# Mutating a nanobody against a Rieske protein

The target is a Rieske (2Fe-2S) protein from Alphaproteobacteria.

Target sequence: MKELFVAAENEIADGGRKVVATGGVEIGVFRSDGNYYAWRNECPHQGGPVCQGVMTRKVEERLDGERKSSGIHYAADGHRNIVCPWHGYEFDMKTGRHVGHAATRLRGYQVKVRDGAVYVVLPA

Starting nanobody, numbered sequentially along the chain: EVQLVESGGGLVQTGDSLRLSCAASGSSFSKNIFAWFRQAPGKQRELVARVDEKGSTYYADFAKVRFTISRDTAKQTVYLQMSSLRPEDTAVYYCAVKANRRSYWGQGTQVTVSS

This is the structural model for those sequences.
Amino acid sequence: MKELFVAAENEIADGGRKVVATGGVEIGVFRSDGNYYAWRNECPHQGGPVCQGVMTRKVEERLDGERKSSGIHYAADGHRNIVCPWHGYEFDMKTGRHVGHAATRLRGYQVKVRDGAVYVVLPA
Amino acid sequence: EVQLVESGGGLVQTGDSLRLSCAASGSSFSKNIFAWFRQAPGKQRELVARVDEKGSTYYADFAKVRFTISRDTAKQTVYLQMSSLRPEDTAVYYCAVKANRRSYWGQGTQVTVSS
């Protein structure tokens, strides 16, 4: 196991990201609500630079007590999606899963935070 | 393999308009998807706008009103028309293309907007 230094914690704002390169791959590290998520910068559809795409707030449909829609609103926890630039494939930033087809996923990496610095864990 | 060359950047004032051009070579232009990205100092490269092979467009929120992406197949050129420019639009602007399941990038052109 190998650790790649990404940034100091204060270099990645909440709702922000940083893309780092190693060994011919790029990895995007995203911060949301104090947590970090790392995804390969390669859309599973056709290899697009998904980590360079827009981040949107996750949209939820609120149901009333009769299970009818009461409208659409943003998720309360700041939950976001990542939108691939090429064909607009949208992935849950926390799980890496495509919002419309959960079997389609980004390749993920473990993130470690140590002594105020953020690292991505890479296979040897 | 596709080569992309951006041009049209420069120093302008707040409120000005500017048109960026991206000349493409080395692949079938009409079948490719093109985009503009930008990278401001100290920030990560971000999508500005994308135009697909059918001419359908997509814009980042900050660009929806002020920027227009277009393509001209006869000239093999993609444009980014920028209007009402602001200091926060200062960045290196990159043209990018998806061709044959690969992404190619230009060298970038600097846009600087003074207040």

All structures and changes in binding described here are computed, not measured.

## K98→R + S103→N

In the K98→R + S103→N variant, the binder's predicted hold on the target is far weaker. In the template, the starting design, CDR3 residue K98 hydrogen-bonds to target Q46 and lies against W86 and H87, while S103 hydrogen-bonds to W86. The variant has no reliable pose; either bulkier replacement may disturb this polar arrangement.

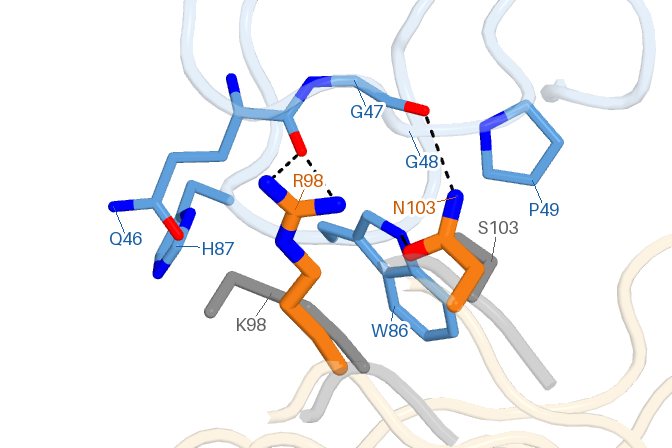
K98→R + S103→N near target Q46, W86 and H87, with old side chains gray, new ones orange and target residues blue. Dashes in these pictures mark polar contacts in a single prediction; some don't hold up in repeat predictions, and the text doesn't count them.

## I33→L + R101→Q

I33→L + R101→Q appears to compromise predicted binding severely. I33 in CDR1 rests against target W86 and H87, and R101 in CDR3 hydrogen-bonds to the target's H45 backbone and touches Q46. Shorter, uncharged glutamine might miss that bond, but with no dependable pose the two mutations cannot be separated.

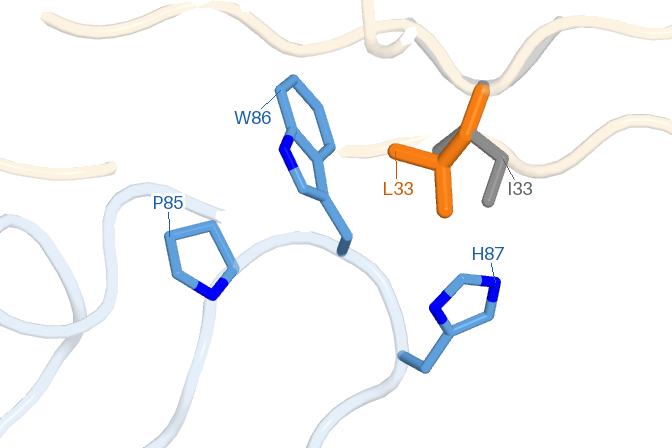
I33→L beside target P85, W86 and H87, with the variant overlaid on the template's pose.

## V97→I + K98→Y

V97→I + K98→Y is predicted to make the nanobody bind much worse, leaving its placement uncertain. V97 in CDR3 only grazes target W86, so suspicion falls on tyrosine, a rigid, neutral substitute for the flexible lysine that reaches Q46.

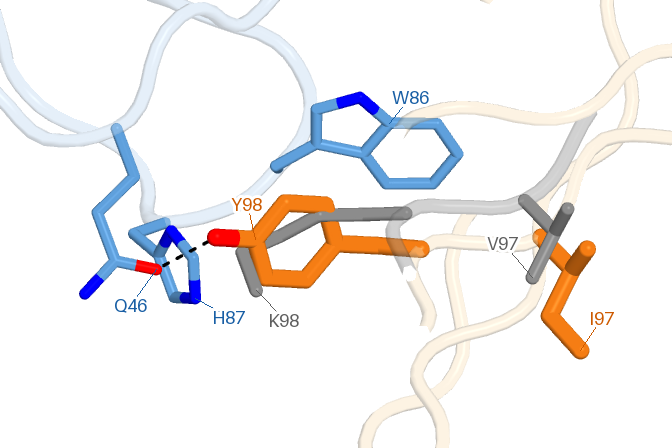
V97→I + K98→Y near target Q46, W86 and H87.

## I33→F + Y58→F

With I33→F + Y58→F, the modelled hold is again far weaker, and no convincing pose emerges. Y58 in CDR2, which leans on target V54, loses only its hydroxyl. A ring at binder position 33 may crowd target W86 and H87, though that change is not tested alone.

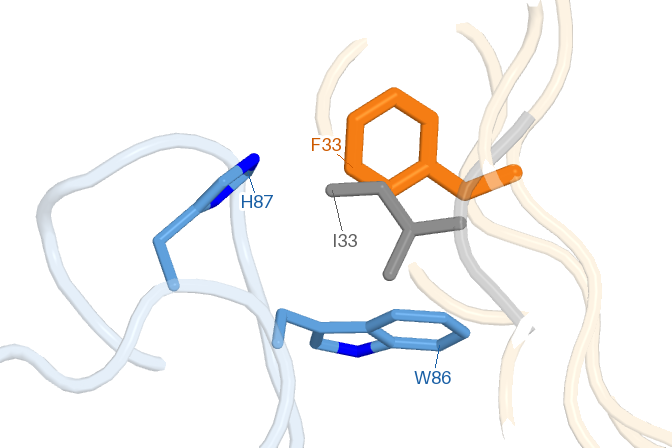
I33→F beside target W86 and H87.

## Y59→W + S103→T

Y59→W + S103→T appears to boost predicted binding. Threonine keeps the hydrogen bond and packing with target W86, and its extra methyl may steady that contact. Neither residue at CDR2 position 59 engages the target consistently, although neighboring Y58 gains contact with target V83. Both mutations enter the template.

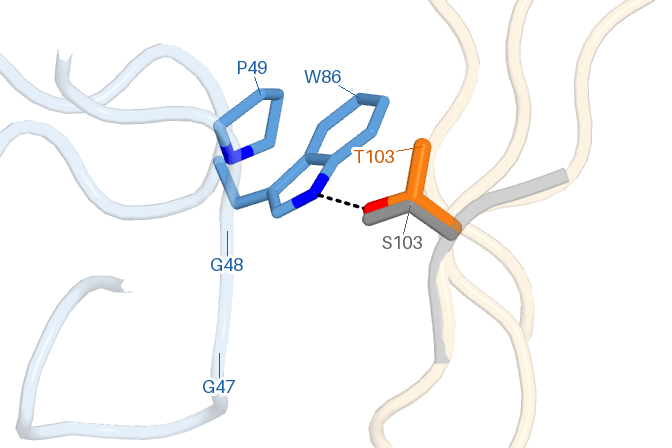
S103→T beside target G47, G48, P49 and W86.

## Y58→L

Y58→L makes the nanobody bind better in the prediction. Tyrosine lies against target strand residues V54 and V83, whereas leucine meets P85 in the adjoining loop. A compact aliphatic side chain plausibly fits the proline ring well, and L58 is carried forward.

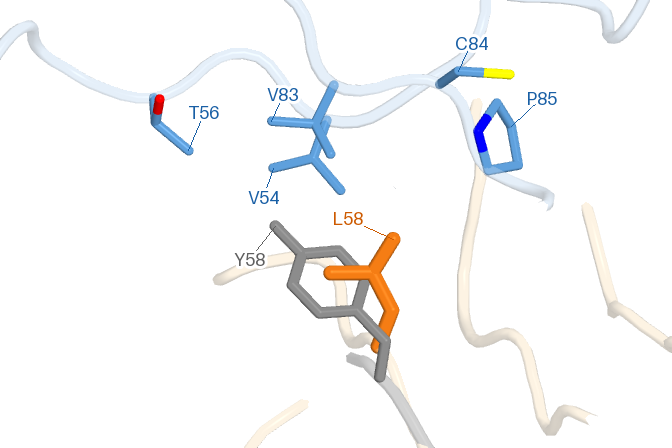
Y58→L among target V54, V83 and P85.

## V97→T

In the V97→T variant, the computed hold is weaker. Both residues merely brush target W86, so the contacts do not explain the loss. The template keeps valine.

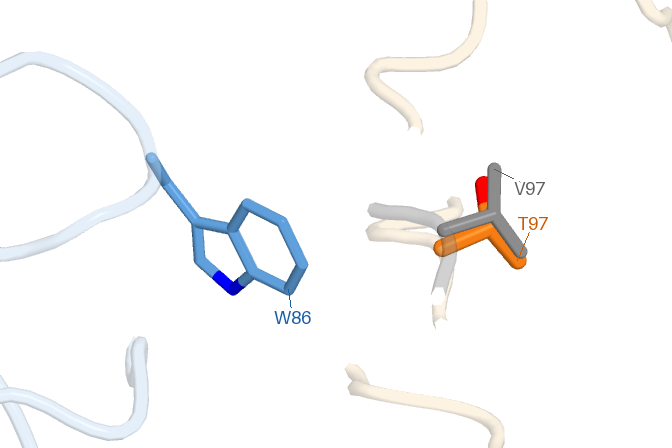
V97→T near target W86.

## W59→Y + A99→H

W59→Y + A99→H appears neutral for predicted binding, and the template stands. Either ring at 59 only skims target V54, and CDR3 position 99 makes no lasting contact. Tolerance of the restored tyrosine hints that T103 drove the earlier gain, although H99 confounds the comparison.

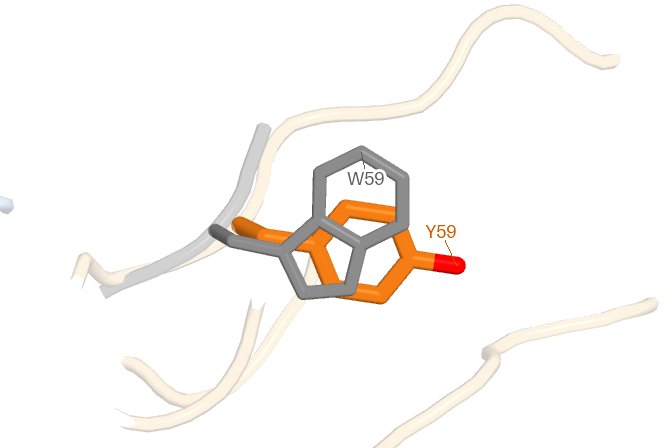
W59→Y, with no target residue close enough to draw.

## R50→N

With R50→N, the nanobody is expected to bind about as well as before. In CDR2, asparagine preserves arginine's hydrogen bonding to the backbone of target P85 and W86 but gives up its packing on W86. Reaching the backbone therefore seems more important than length or charge. R50 stays.

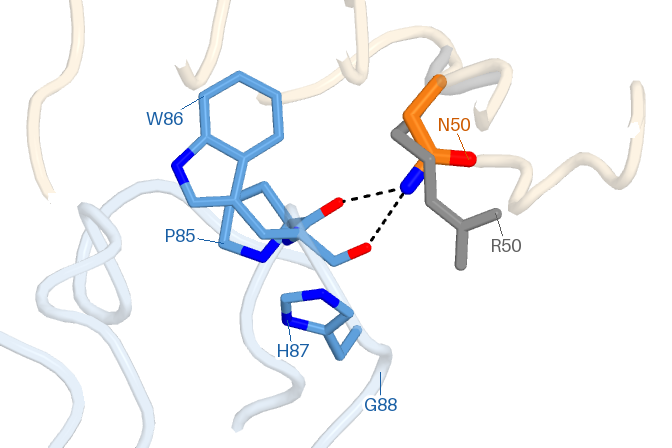
R50→N beside target P85, W86 and H87.

## I33→L + N100→G

In the I33→L + N100→G variant, the predicted hold is stronger. Leucine covers target W86 and H87 as isoleucine does, perhaps with better-placed branching. Glycine brings CDR3 position 100 into glancing contact with target Q46 and may ease the loop's turn. Both are kept, and leucine's tolerance here points to R101→Q as the likelier cause of the earlier loss.

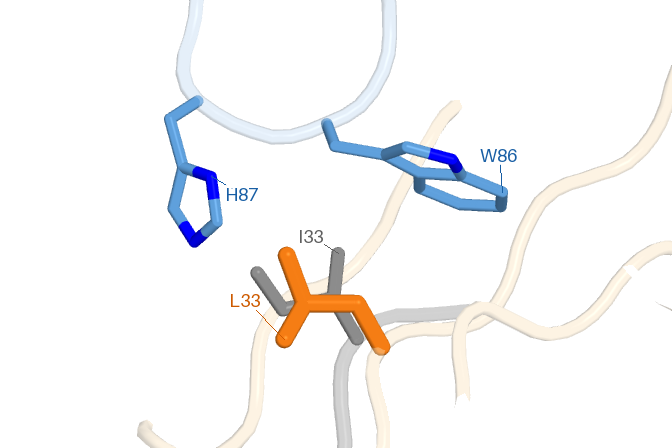
I33→L against target W86 and H87.

## T103→I

T103→I appears to compromise predicted binding badly, with no credible pose remaining. Isoleucine is bulkier and lacks the hydroxyl with which serine and threonine can hydrogen-bond to target W86. Since the asparagine variant also fares poorly, this site probably needs both small size and a hydroxyl.

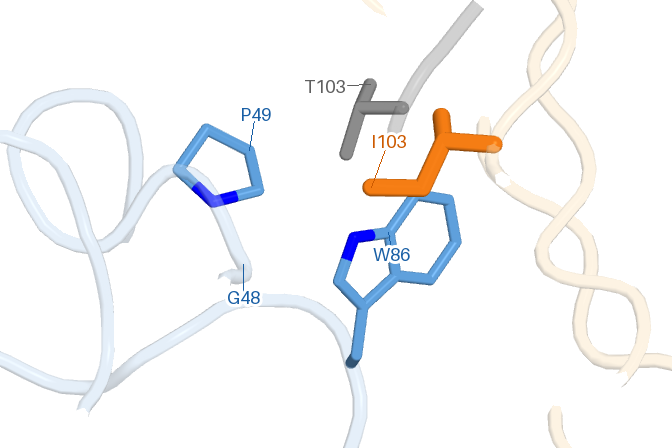
T103→I beside target G48, P49 and W86.

## N32→D + E53→S

N32→D + E53→S leaves modelled binding essentially as it is. Neither position, in CDR1 and CDR2 respectively, touches the target steadily before or after, which may explain why moving a negative charge matters little. Neither mutation is adopted.

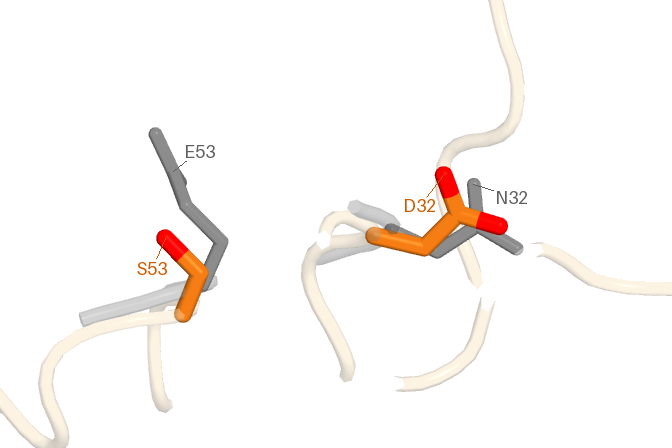
N32→D + E53→S, with no target residue within drawing range.

## F34→S + G100→L

In the F34→S + G100→L variant, the computed hold is weaker. CDR1 position 34 loses its faint touch on target W86, while L100 still just grazes Q46.

Larger changes occur elsewhere. Binder L47 loses its backbone hydrogen bond to target Q52, L58 leaves P85, and F37 trades Q52 for W86. New contacts from binder R45 to Q52 and E53 to H87 apparently do not compensate. Removing a probably inward-facing phenylalanine or stiffening CDR3 could each shift the binding face. The template is unchanged.

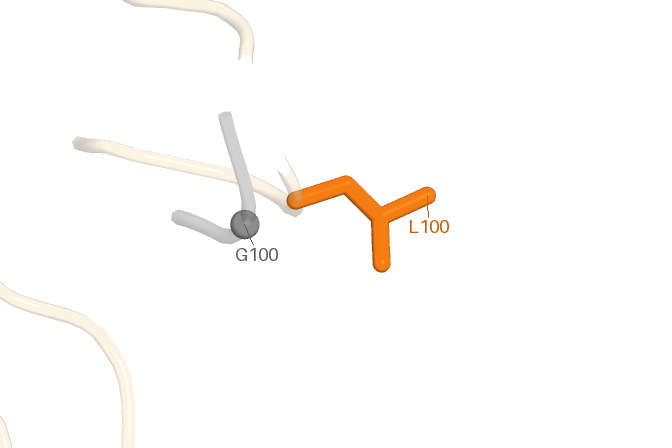
G100→L, with no target residue near enough to show.

## N32→D + L33→I

N32→D + L33→I appears to reduce predicted binding. Isoleucine still meets target W86 and H87, but binder A96 no longer rests on W86. Because D32 is tolerated alongside S53, the likelier cause is isoleucine, whose branching near the backbone may seat the tryptophan differently. L33 stays.

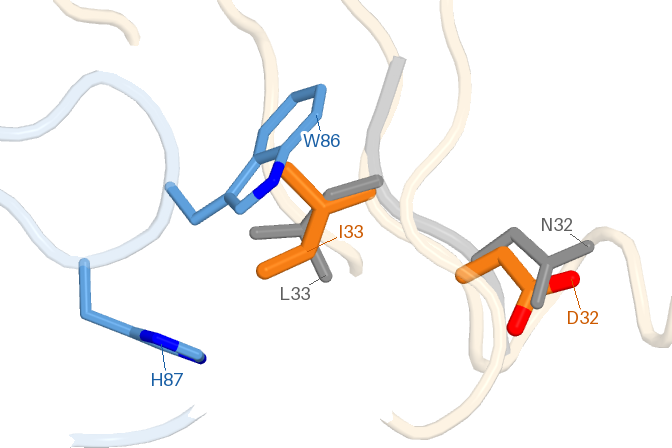
N32→D + L33→I near target W86 and H87.

## L33→T + R101→L

L33→T + R101→L is predicted to make the nanobody bind far worse. The smaller threonine keeps target W86 but loses H87. Leucine at 101 still touches target Q46, yet its side chain cannot hydrogen-bond to the H45 backbone. Either loss could matter, and neither mutation is kept.

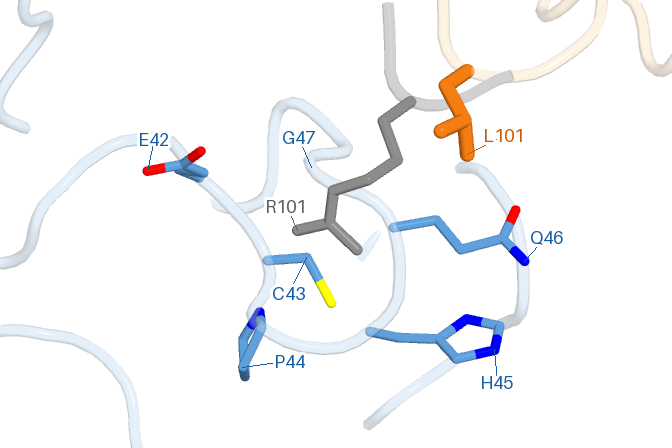
R101→L beside target H45, Q46 and their loop neighbors.

## R50→G + A96→S

With R50→G + A96→S, the modelled hold is far weaker and the pose is unresolved. Glycine has no side chain to reach the backbone of target P85 and W86, as arginine and asparagine do. Serine adds a hydroxyl where A96, in CDR3, offers W86 a nonpolar methyl. Both changes may contribute, and the template stands.

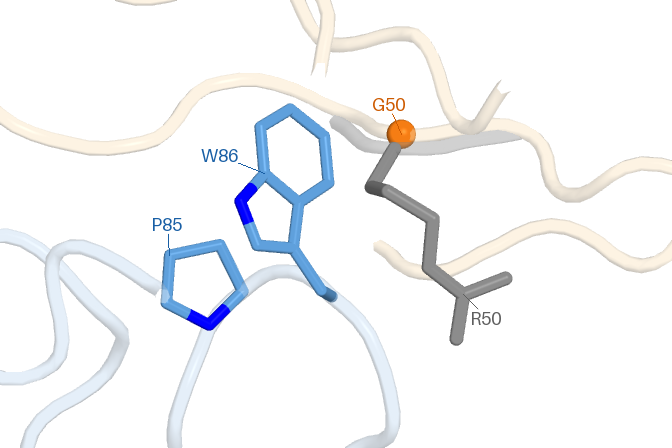
R50→G beside target P85 and W86, with the variant superposed on the template's pose.

## The resulting design

The best design carries I33→L + Y58→L + Y59→W + N100→G + S103→T. It is predicted to bind far better than the starting nanobody, with moderate confidence in the modelled interface.

Final sequence: EVQLVESGGGLVQTGDSLRLSCAASGSSFSKNLFAWFRQAPGKQRELVARVDEKGSTLWADFAKVRFTISRDTAKQTVYLQMSSLRPEDTAVYYCAVKAGRRTYWGQGTQVTVSS

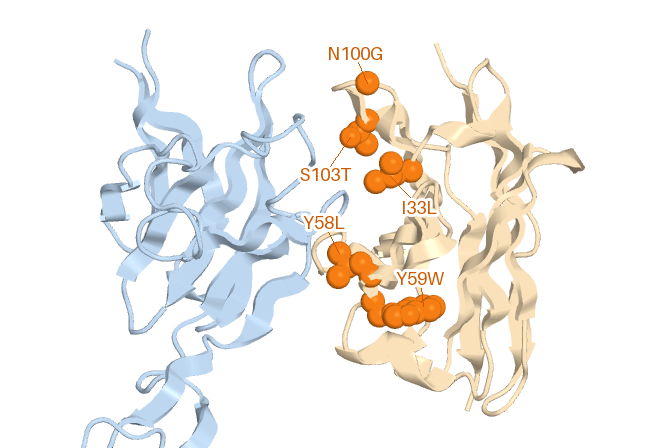
The final complex, with the target pale blue, the binder pale orange and side chains that differ from the start as orange spheres.

## What this target wants

The predictions favor a close fit around the target's P85–W86–H87 loop. Binder L33, A35 and A96 give W86 a nonpolar surface, and leucine at 58 meets P85. Framework residues extend the site, with F37 and L47 against target Q52 and P85, and Q44 bonded to the V19 backbone, though none of these three is varied.

Around that core, the models favor well-placed polar groups: a small hydroxyl side chain at binder 103 for W86, arginine or asparagine at 50 for the P85–W86 backbone, lysine at 98 for Q46, and arginine at 101 for the H45 backbone. The case for K98 and R101 rests on paired mutations. Binder positions 32, 53, 59 and 99 look comparatively permissive.

The predictions argue against isoleucine at 103 and threonine at 97. More tentatively, they disfavor a ring or a small polar residue at 33, glycine at 50, serine at 34 or 96, and leucine at 100.